# Binding a transthyretin-like protein along its strand

A leucine on a helix of the target sits beside a strand near the end of the chain, offering a binder both a nonpolar surface and a backbone to pair with. The target is a transthyretin-like family protein from Mesorhabditis belari, possibly a single domain of it. All structures and outcomes here are computed, not measured in an assay.

Target sequence: MFSFLLFFGLFAFTQQFSNQEATVTGNILCKNQPIRENTTVTIWDDDFIGDDELNSTMTDNNGFFYLYGQEFVYFSFQPFISLRHGCGPVSLCQCGKRCEYETRIWIPSTAPGETHHMGKIRLDRLPAVNATVITTASCLA

Starting binder, an 85-residue minibinder: MKEKISQVLIYENGENGKPRYIILDIVVKDKDTVDIKAVNYGGEKKEASVTFNINDLLNFKLDLDLDDKLQQKVKKVVIEAVEKQ

Predicted complex (target, then binder):
């Protein structure tokens, strides 16, 4: 580990090891109301083998959250946030019963040390963010 | 519970301000059969479906005209949805 990497690093073409970080804020809304206070929001690194949980926080009474995550990575750093909720979009729930949702939002490439401000995140409709968003709806029994 | 349905919306901001999105309907039937129906609404609308035995979960193909990164996300989401059942 120590000897080989130190010697090789003097002339490397590409950065192969790095300490990567992401800081993200936002206000989560359901139908123009703040999401339930103390909703857990988690930041992950999207990894080829599996997602690495970096950190978590809870929303305040305005649906606001602040999340910081960091990781020492060899390949790439592809951070995203996730939360579970009961909001929507309702059209995705086609089982005739209530659905549970999980929404994941990838954080776009940002300058190191910079906070990414997502602004308003609306769970009941298609997001107006410039990001990849995945929402999975599961039918509650 | 003999049958579970998961539905997935994947949204990506497209060129020229129009969103691209994919809707997946994932059904596991009889504990061993996976049925996926998908629509990609980006650019030219494209539909795809596949039915396979759960033992082939890592090898299924779904032709939705997606780039490699998005294809990986789709596959990962399908695997998660099936394993949750």
């Amino acid at each position: 580990m120590f000897s080989f990497l130190l010697f090789f690093g003097l002339f490397a073409f590409t950065q192969q090891f790095s300490n990567q970080e992401a800081t993200v804020t936002g206000n989560i809304l359901c139908k123009n109301q703040p999401i339930r206070e103390n909703t857990t929001v988690t930041i992950w690194d999207d990894d080829f083998i599996g997602d690495d949980e970096l950190n978590s926080t809870m929303t305040d009474n305005n649906g606001f959250f602040y999340l910081y995550g960091q990781e020492f990575v060899y390949f790439s750093f592809q951070p995203f946030i996730s939360l579970r909720h009961g909001c929507g979009p309702v059209s995705l729930c086609q089982c005739g019963k209530r659905c549970e949702y999980e929404t994941r939002i990838w954080i776009p490439s940002t300058a190191p040390g910079e906070t990414h401000h997502m602004g308003k995140i609306r769970l009941d409709r298609l997001p107006a963010v410039n990001a990849t968003v995945i929402t999975t709806a599961s039918c509650l029994a | 519970m003999k049958e579970k349905i998961s539905q997935v919306l994947i949204y990506e901001n497209g060129e020229n301000g129009k969103p691209r999105y994919i809707i997946l309907d994932i059904v596991v039937k009889d504990k061993d059969t996976v049925d996926i129906k998908a629509v990609n609404y980006g650019g030219e609308k494209k539909e795809a479906s596949v039915t396979f035995n759960i033992n082939d979960l890592l090898n299924f193909k779904l032709d939705l005209d997606l780039d490699d990164k998005l294809q990986q996300k789709v596959k990962k989401v399908v695997i998660e949805a099936v394993e949750k059942q």

That leucine is Leu92. Binder Gln7 and Leu9 rest against it, while the binder's first strand pairs with the target from Val133 to Ala137. A binder helix faces target Asp46, Asp51 and Arg104.

Mutations are always in the binder. Each trial is compared with the baseline, the best design so far, which carries forward unless a variant replaces it.

## The first strand and the loop beyond it

Trial 1 makes I5L and Y11R, after which the binder is predicted to show a large loss in affinity. No reliable pose emerges. In the baseline, binder Ile5 only grazes the target, but Tyr11 lies against target Pro127 and pairs its backbone with Val133. Aromatic rings stack well on proline, so a flexible, charged arginine may be a poor substitute.

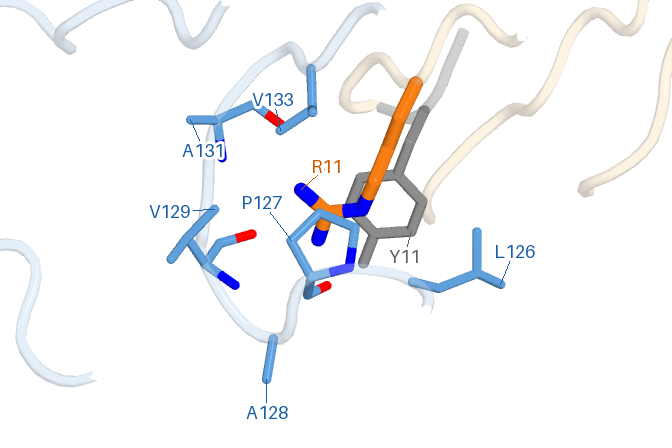
Y11R laid onto the baseline pose near target Leu126, Pro127 and Val133, with the old side chain gray, the new one orange and target residues blue. Here and below, any dashes link polar atoms that lie close in one sampled model; only those that persist from model to model count as bonds in the text.

Trial 2 combines S6T and L9P, and this form is modelled to perform far worse, again without a dependable pose. Binder Ser6 has little contact to lose, whereas Leu9 covers target Leu92 and Leu126 and pairs with Thr135. Proline lacks a backbone NH and fits badly within a strand, making it the likelier cause.

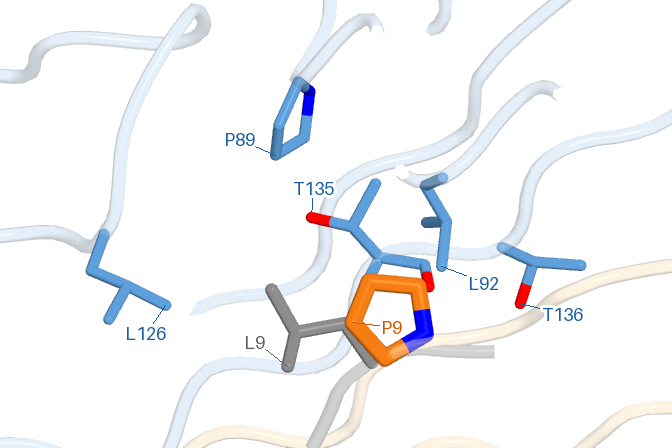
L9P laid onto the baseline pose beside target Leu92, Leu126 and Thr135.

Trial 3 puts E12P and N13K in place, and predicted binding rises sharply. Binder Asn13 had hydrogen-bonded to target Asn130. Lys13 instead lies along Asn130 and Ala131, with a backbone hydrogen bond to Thr132. Pro12 hardly meets the target but may stiffen the loop. Elsewhere, binder Lys73 gains a hydrogen bond to target Gln78 and leaves Ile134, while binder Val8 eases off Thr136. The credit cannot be divided, and both mutations enter the baseline.

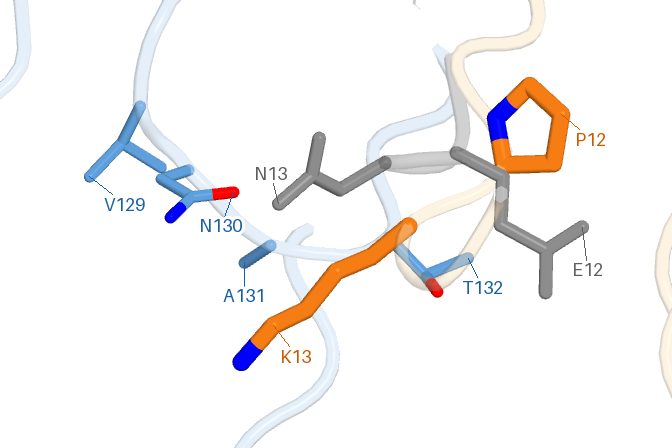
N13K and E12P beside target Asn130, Ala131 and Thr132.

Trial 4 brings K2S, L9V and V74I, and binding is expected to be poorer. Binder Leu9 reaches target Pro89, Leu92 and Leu126. Val9 keeps Leu92 and the pairing with Thr135, now packing on that threonine too, but misses the other two. Binder position 2 stays clear of the target, and position 74 loses a faint touch on Ile134. Valine's branched shape may fit less well, though the helix mutation could also matter.

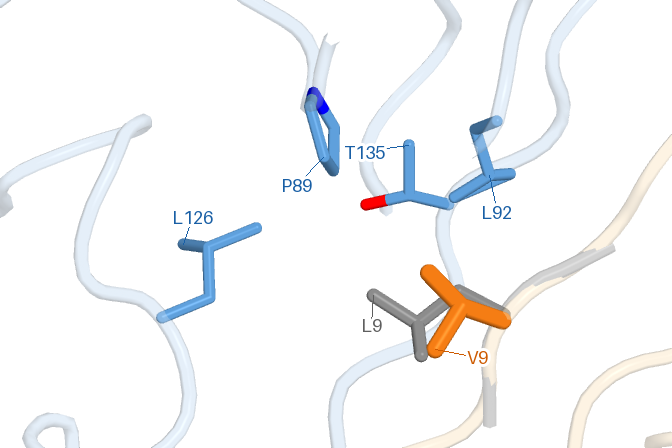
L9V among target Pro89, Leu92, Leu126 and Thr135.

Trial 5 makes Q7P, K13P and I36V, after which computed affinity drops steeply. Binder Gln7 packs against target Leu92 and Gln94, hydrogen-bonds to the Gln94 backbone and pairs with Ala137. Pro7 does none of this, and Pro13 gives up the bond to Thr132. Binder position 36 is off the interface. The helix also loses its salt bridge to target Asp46, suggesting that disturbing both ends of the strand unsettles the whole fit.

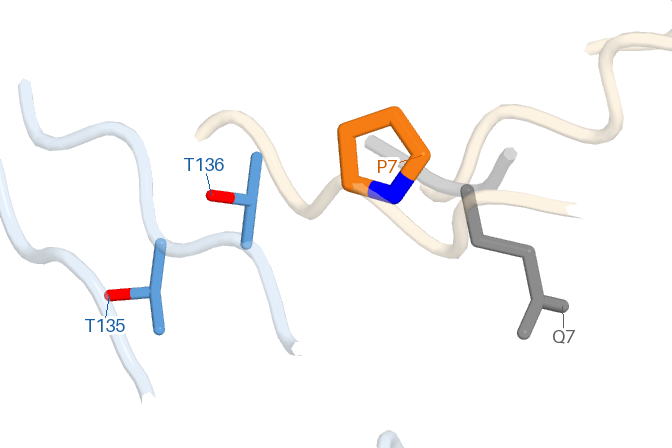
Q7P near target Thr135 and Thr136, with the old binder laid onto the new pose.

## The helix and the charged patch

Trial 6 pairs V77P with E80K, a form predicted to perform far worse. It yields no trustworthy pose. Binder Val77 normally rests on target Ile134, and Glu80 forms a salt bridge with Arg104, although it also lies near the like-charged Asp51. Proline probably distorts the helix, while lysine would put a positive charge beside the arginine. Either could account for the result.

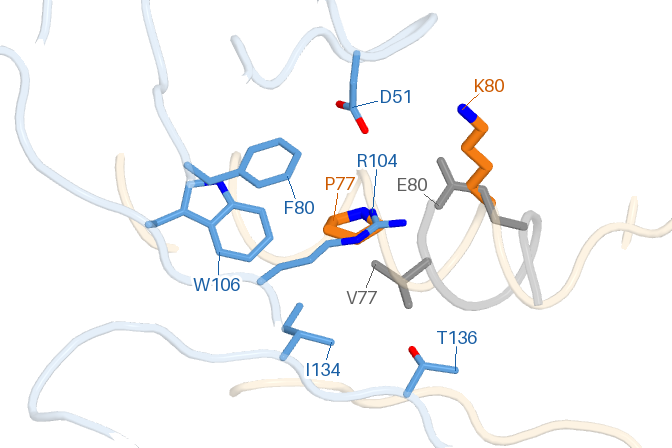
E80K and V77P laid onto the baseline pose near target Asp51, Arg104, Trp106 and Ile134.

Trial 7 introduces I23G and K76Q, and modelled binding falls. Binder Lys76 forms salt bridges with target Asp46 and Asp51 and a hydrogen bond to the Asp47 backbone. Neutral Gln76 only skims this acidic patch, though binder Lys73 picks up a bridge to Asp51. On the binder's second strand, glycine removes the side chain with which Ile23 covers target Leu92. Lost charge pairing and lost packing are both plausible costs.

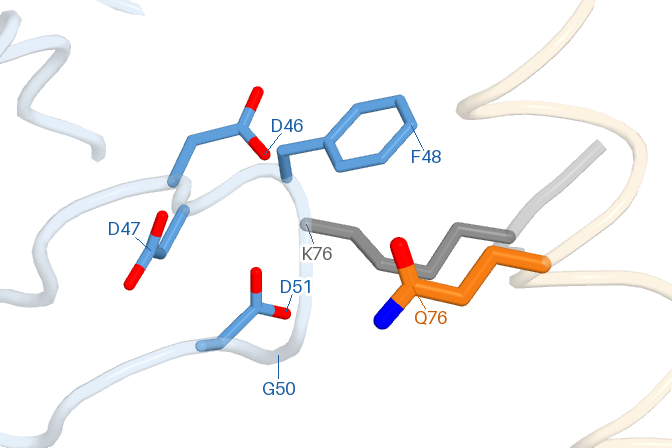
K76Q beside target Asp46, Asp47 and Asp51.

## The two ends of the paired strand

Trial 8 makes S6D, P12M and K13E, and binding is expected to be weaker. Binder Glu13 merely brushes target Asn130, losing the lysine's packing and the bond to Thr132. Binder Asp6 and Met12 make only glancing contacts, like the residues they replace. This fits the idea that Pro12 and Lys13 hold the loop in a useful shape.

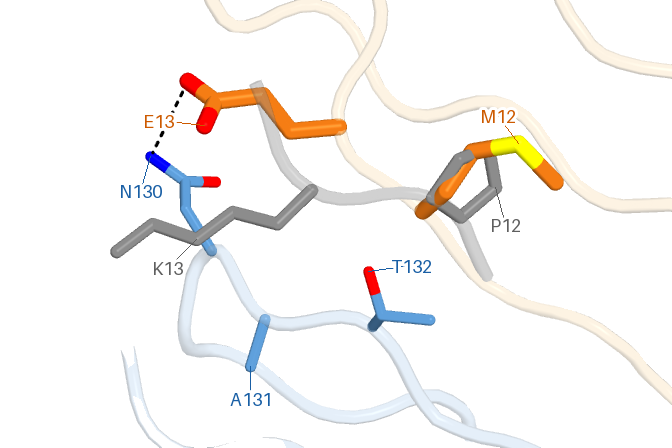
K13E and P12M near target Asn130, Ala131 and Thr132.

Trial 9 makes Q7L, V74M and K84T, after which the binder shows a predicted loss in affinity. The pose shifts: binder Leu7 lands on target Ile134 and Thr136, and binder Ser6 takes over the pairing with Ala137. Binder Leu9 loses Leu92 and Thr135, and Ile10 loses Ile134. Glutamine's polar tip may therefore help set the strand's register. Binder Met74 and Thr84 make no lasting contact, and relieving the repulsion between binder Lys84 and target Arg84 is not enough to compensate.

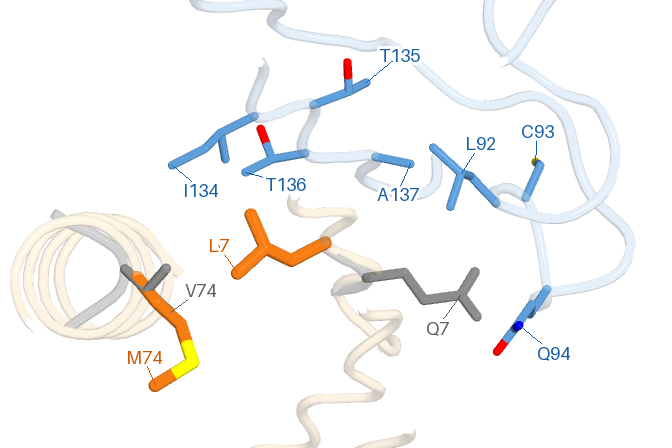
Q7L and V74M with target Leu92, Gln94, Ile134 and Thr136.

Trial 10 combines Q7P, Q72R and I79K, a form computed to perform far worse. No reliable pose is available to inspect. In the baseline helix, Gln72 only grazes target Phe48 and Ile79 stays off the target. Suspicion falls on the loss of binder Gln7, although lysine at 79 could also disturb the binder's fold.

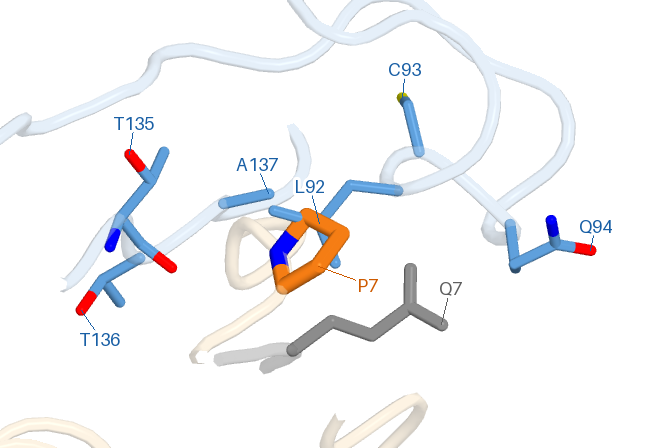
Q7P laid onto the baseline pose beside target Leu92, Gln94 and Ala137.

Trial 11 puts S6L and L9A in place, and predicted binding rises. Binder Leu6 packs on target Ser138, which the serine scarcely reached. Ala9 gives up target Pro89 and Leu126 but retains Leu92 and the pairing with Thr135. A long side chain at 9 thus seems dispensable, and those contacts alone are unlikely to explain trial 4. The gain could come from either mutation, and both join the baseline.

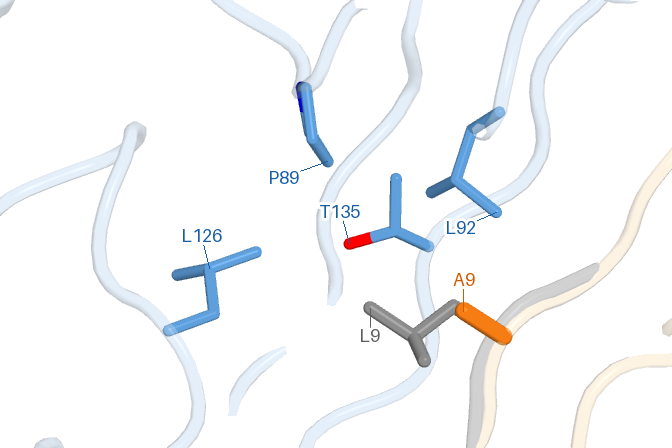
L9A among target Pro89, Leu92, Leu126 and Thr135.

Trial 12 makes L6T, Q7P and A9S, and binding is expected to be far poorer, with no dependable pose. These mutations alter consecutive contact points: binder Leu6 on target Ser138, Gln7 on Leu92 and Gln94, and Ala9 on Leu92. A less hydrophobic strand interrupted by proline probably struggles to dock.

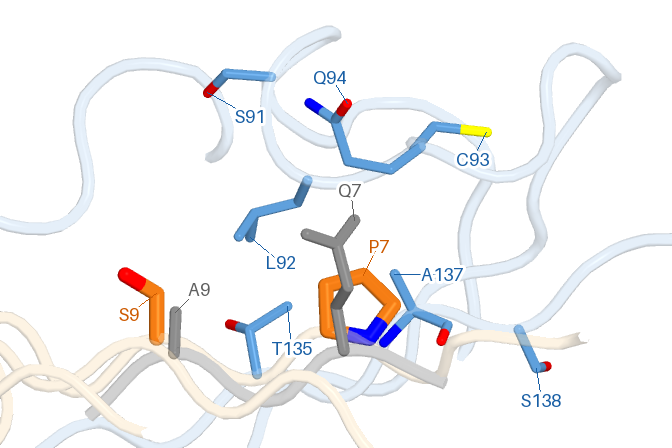
Q7P and A9S laid onto the baseline pose near target Leu92, Gln94, Thr135 and Ala137.

Trial 13 makes Q7P and A48S, after which modelled affinity falls heavily. Binder Pro7 still packs on target Leu92 and Gln94 and keeps a backbone bond with Ala137. What disappears is the glutamine's hydrogen bonding to the backbone of Cys93 and Gln94, along with binder Leu70's packing on Thr132. Since binder position 48 is away from the target, the lost hydrogen bonds are the most direct explanation.

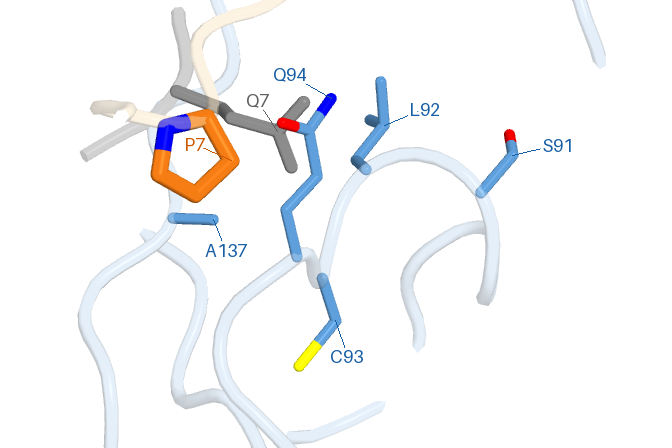
Q7P beside target Leu92, Cys93, Gln94 and Ala137.

## Around the middle of the strand and its flanking loops

Trial 14 pairs V8T with V74S, and this form is predicted to perform far worse. No convincing pose results. Both binder valines only lightly touch target Ile134, with Val8 also skimming Thr135 and Thr136, so their contacts do not explain so large an effect. Polar replacements may weaken the binder's own packing between strand and helix.

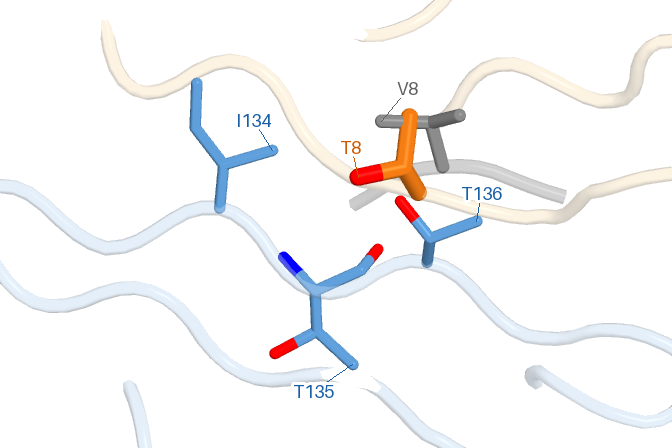
V8T laid onto the baseline pose near target Ile134, Thr135 and Thr136.

Trial 15 introduces G14P, D65P and Q72R, and computed binding rises. The contacts offer little explanation. Binder Pro14 just brushes target Asn130, Pro65 stays off the target, and Arg72 loses the glutamine's faint touch on Phe48. Both prolines lie in loops, where they may favor the bound shape without interrupting a strand or helix. All three mutations enter the baseline.

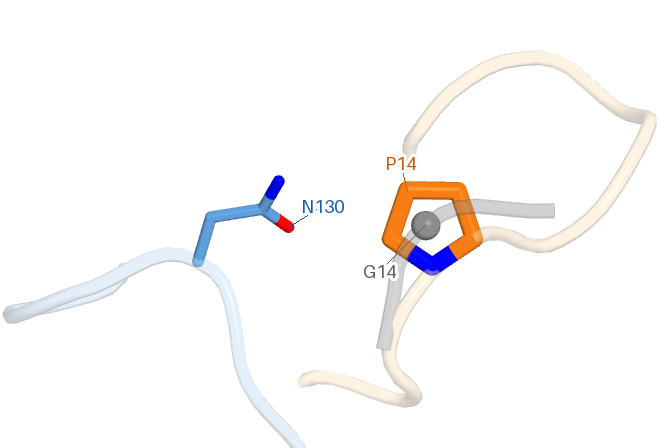
G14P near target Asn130.

Trial 16 makes L6M and A9N, and binding is expected to be much poorer. Binder Met6 loses the leucine's packing on target Ser138. Asn9 keeps the contact with Leu92 and the pairing with Thr135, but sets a polar amide against a nonpolar surface, probably at a cost in shed water. Binder Lys69 also loses its hydrogen bond to target Gln78.

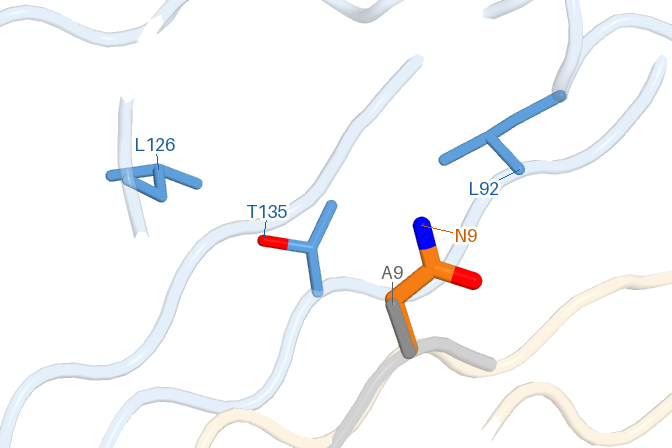
A9N among target Leu92, Leu126 and Thr135.

Trial 17 makes Q7P and R20G, after which the binder shows a predicted loss in affinity. Binder Pro7 stays against target Leu92 and Gln94, but the hydrogen bonds to Cys93, Gln94 and Ala137 are gone. Binder position 20 has no lasting target contact with either residue. The helix also lets go of target Gln78 and Thr132, again suggesting that changes in the strand are felt across the interface.

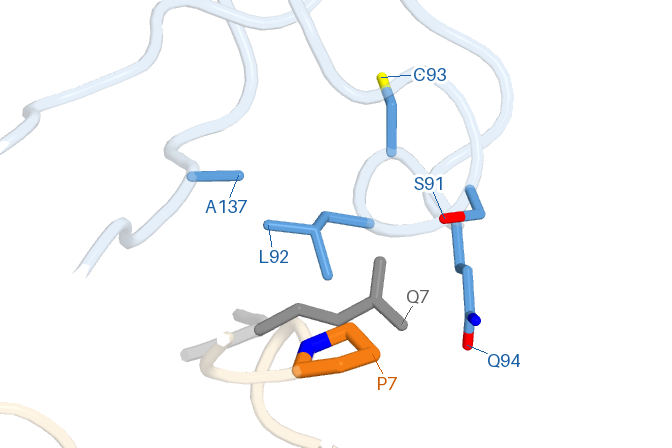
Q7P with target Leu92, Cys93, Gln94 and Ala137.

## What the target wants from a binder

The best design overall comes from trial 15 and carries S6L, L9A, E12P, N13K, G14P, D65P and Q72R. It is predicted to bind far better than the start, with a confidently modelled interface.

Final sequence: MKEKILQVAIYPKPENGKPRYIILDIVVKDKDTVDIKAVNYGGEKKEASVTFNINDLLNFKLDLPLDDKLQRKVKKVVIEAVEKQ

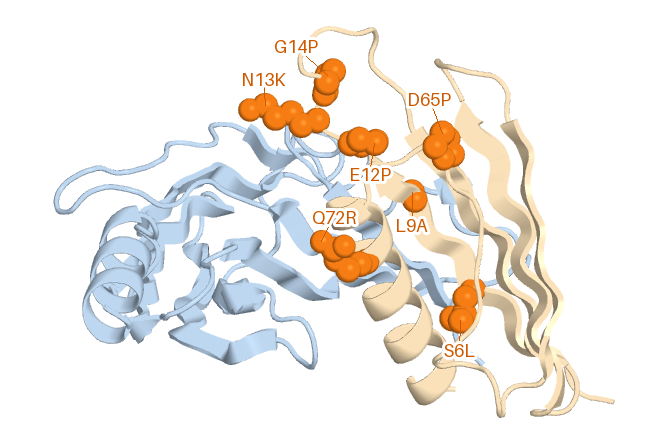
The final complex, with the target pale blue, the binder pale orange and side chains that differ from the start as orange spheres.

Because mutations always come in groups, preferences at single positions remain inferences. The predictions favor an unbroken strand in which binder positions 7, 9 and 11 pair with target Ala137, Thr135 and Val133. They favor glutamine at 7, bonding to the target backbone at Cys93 and Gln94, and a nonpolar residue at 9, where alanine suffices. Binder Ile23 adds cover for target Leu92, while Leu6, Ile10 and Tyr11 pack on target Ser138, Ile134 and Pro127. In the following loop, the favored arrangement is Lys13 between two prolines.

On the binder helix, the predictions favor lysines at 73 and 76 facing the target's aspartates, Val77 against target Ile134, and Glu80 opposite target Arg104. They disfavor proline within the paired strand or the helix, proline or glutamate at 13, and polar replacements at binder positions 8, 9 and 74.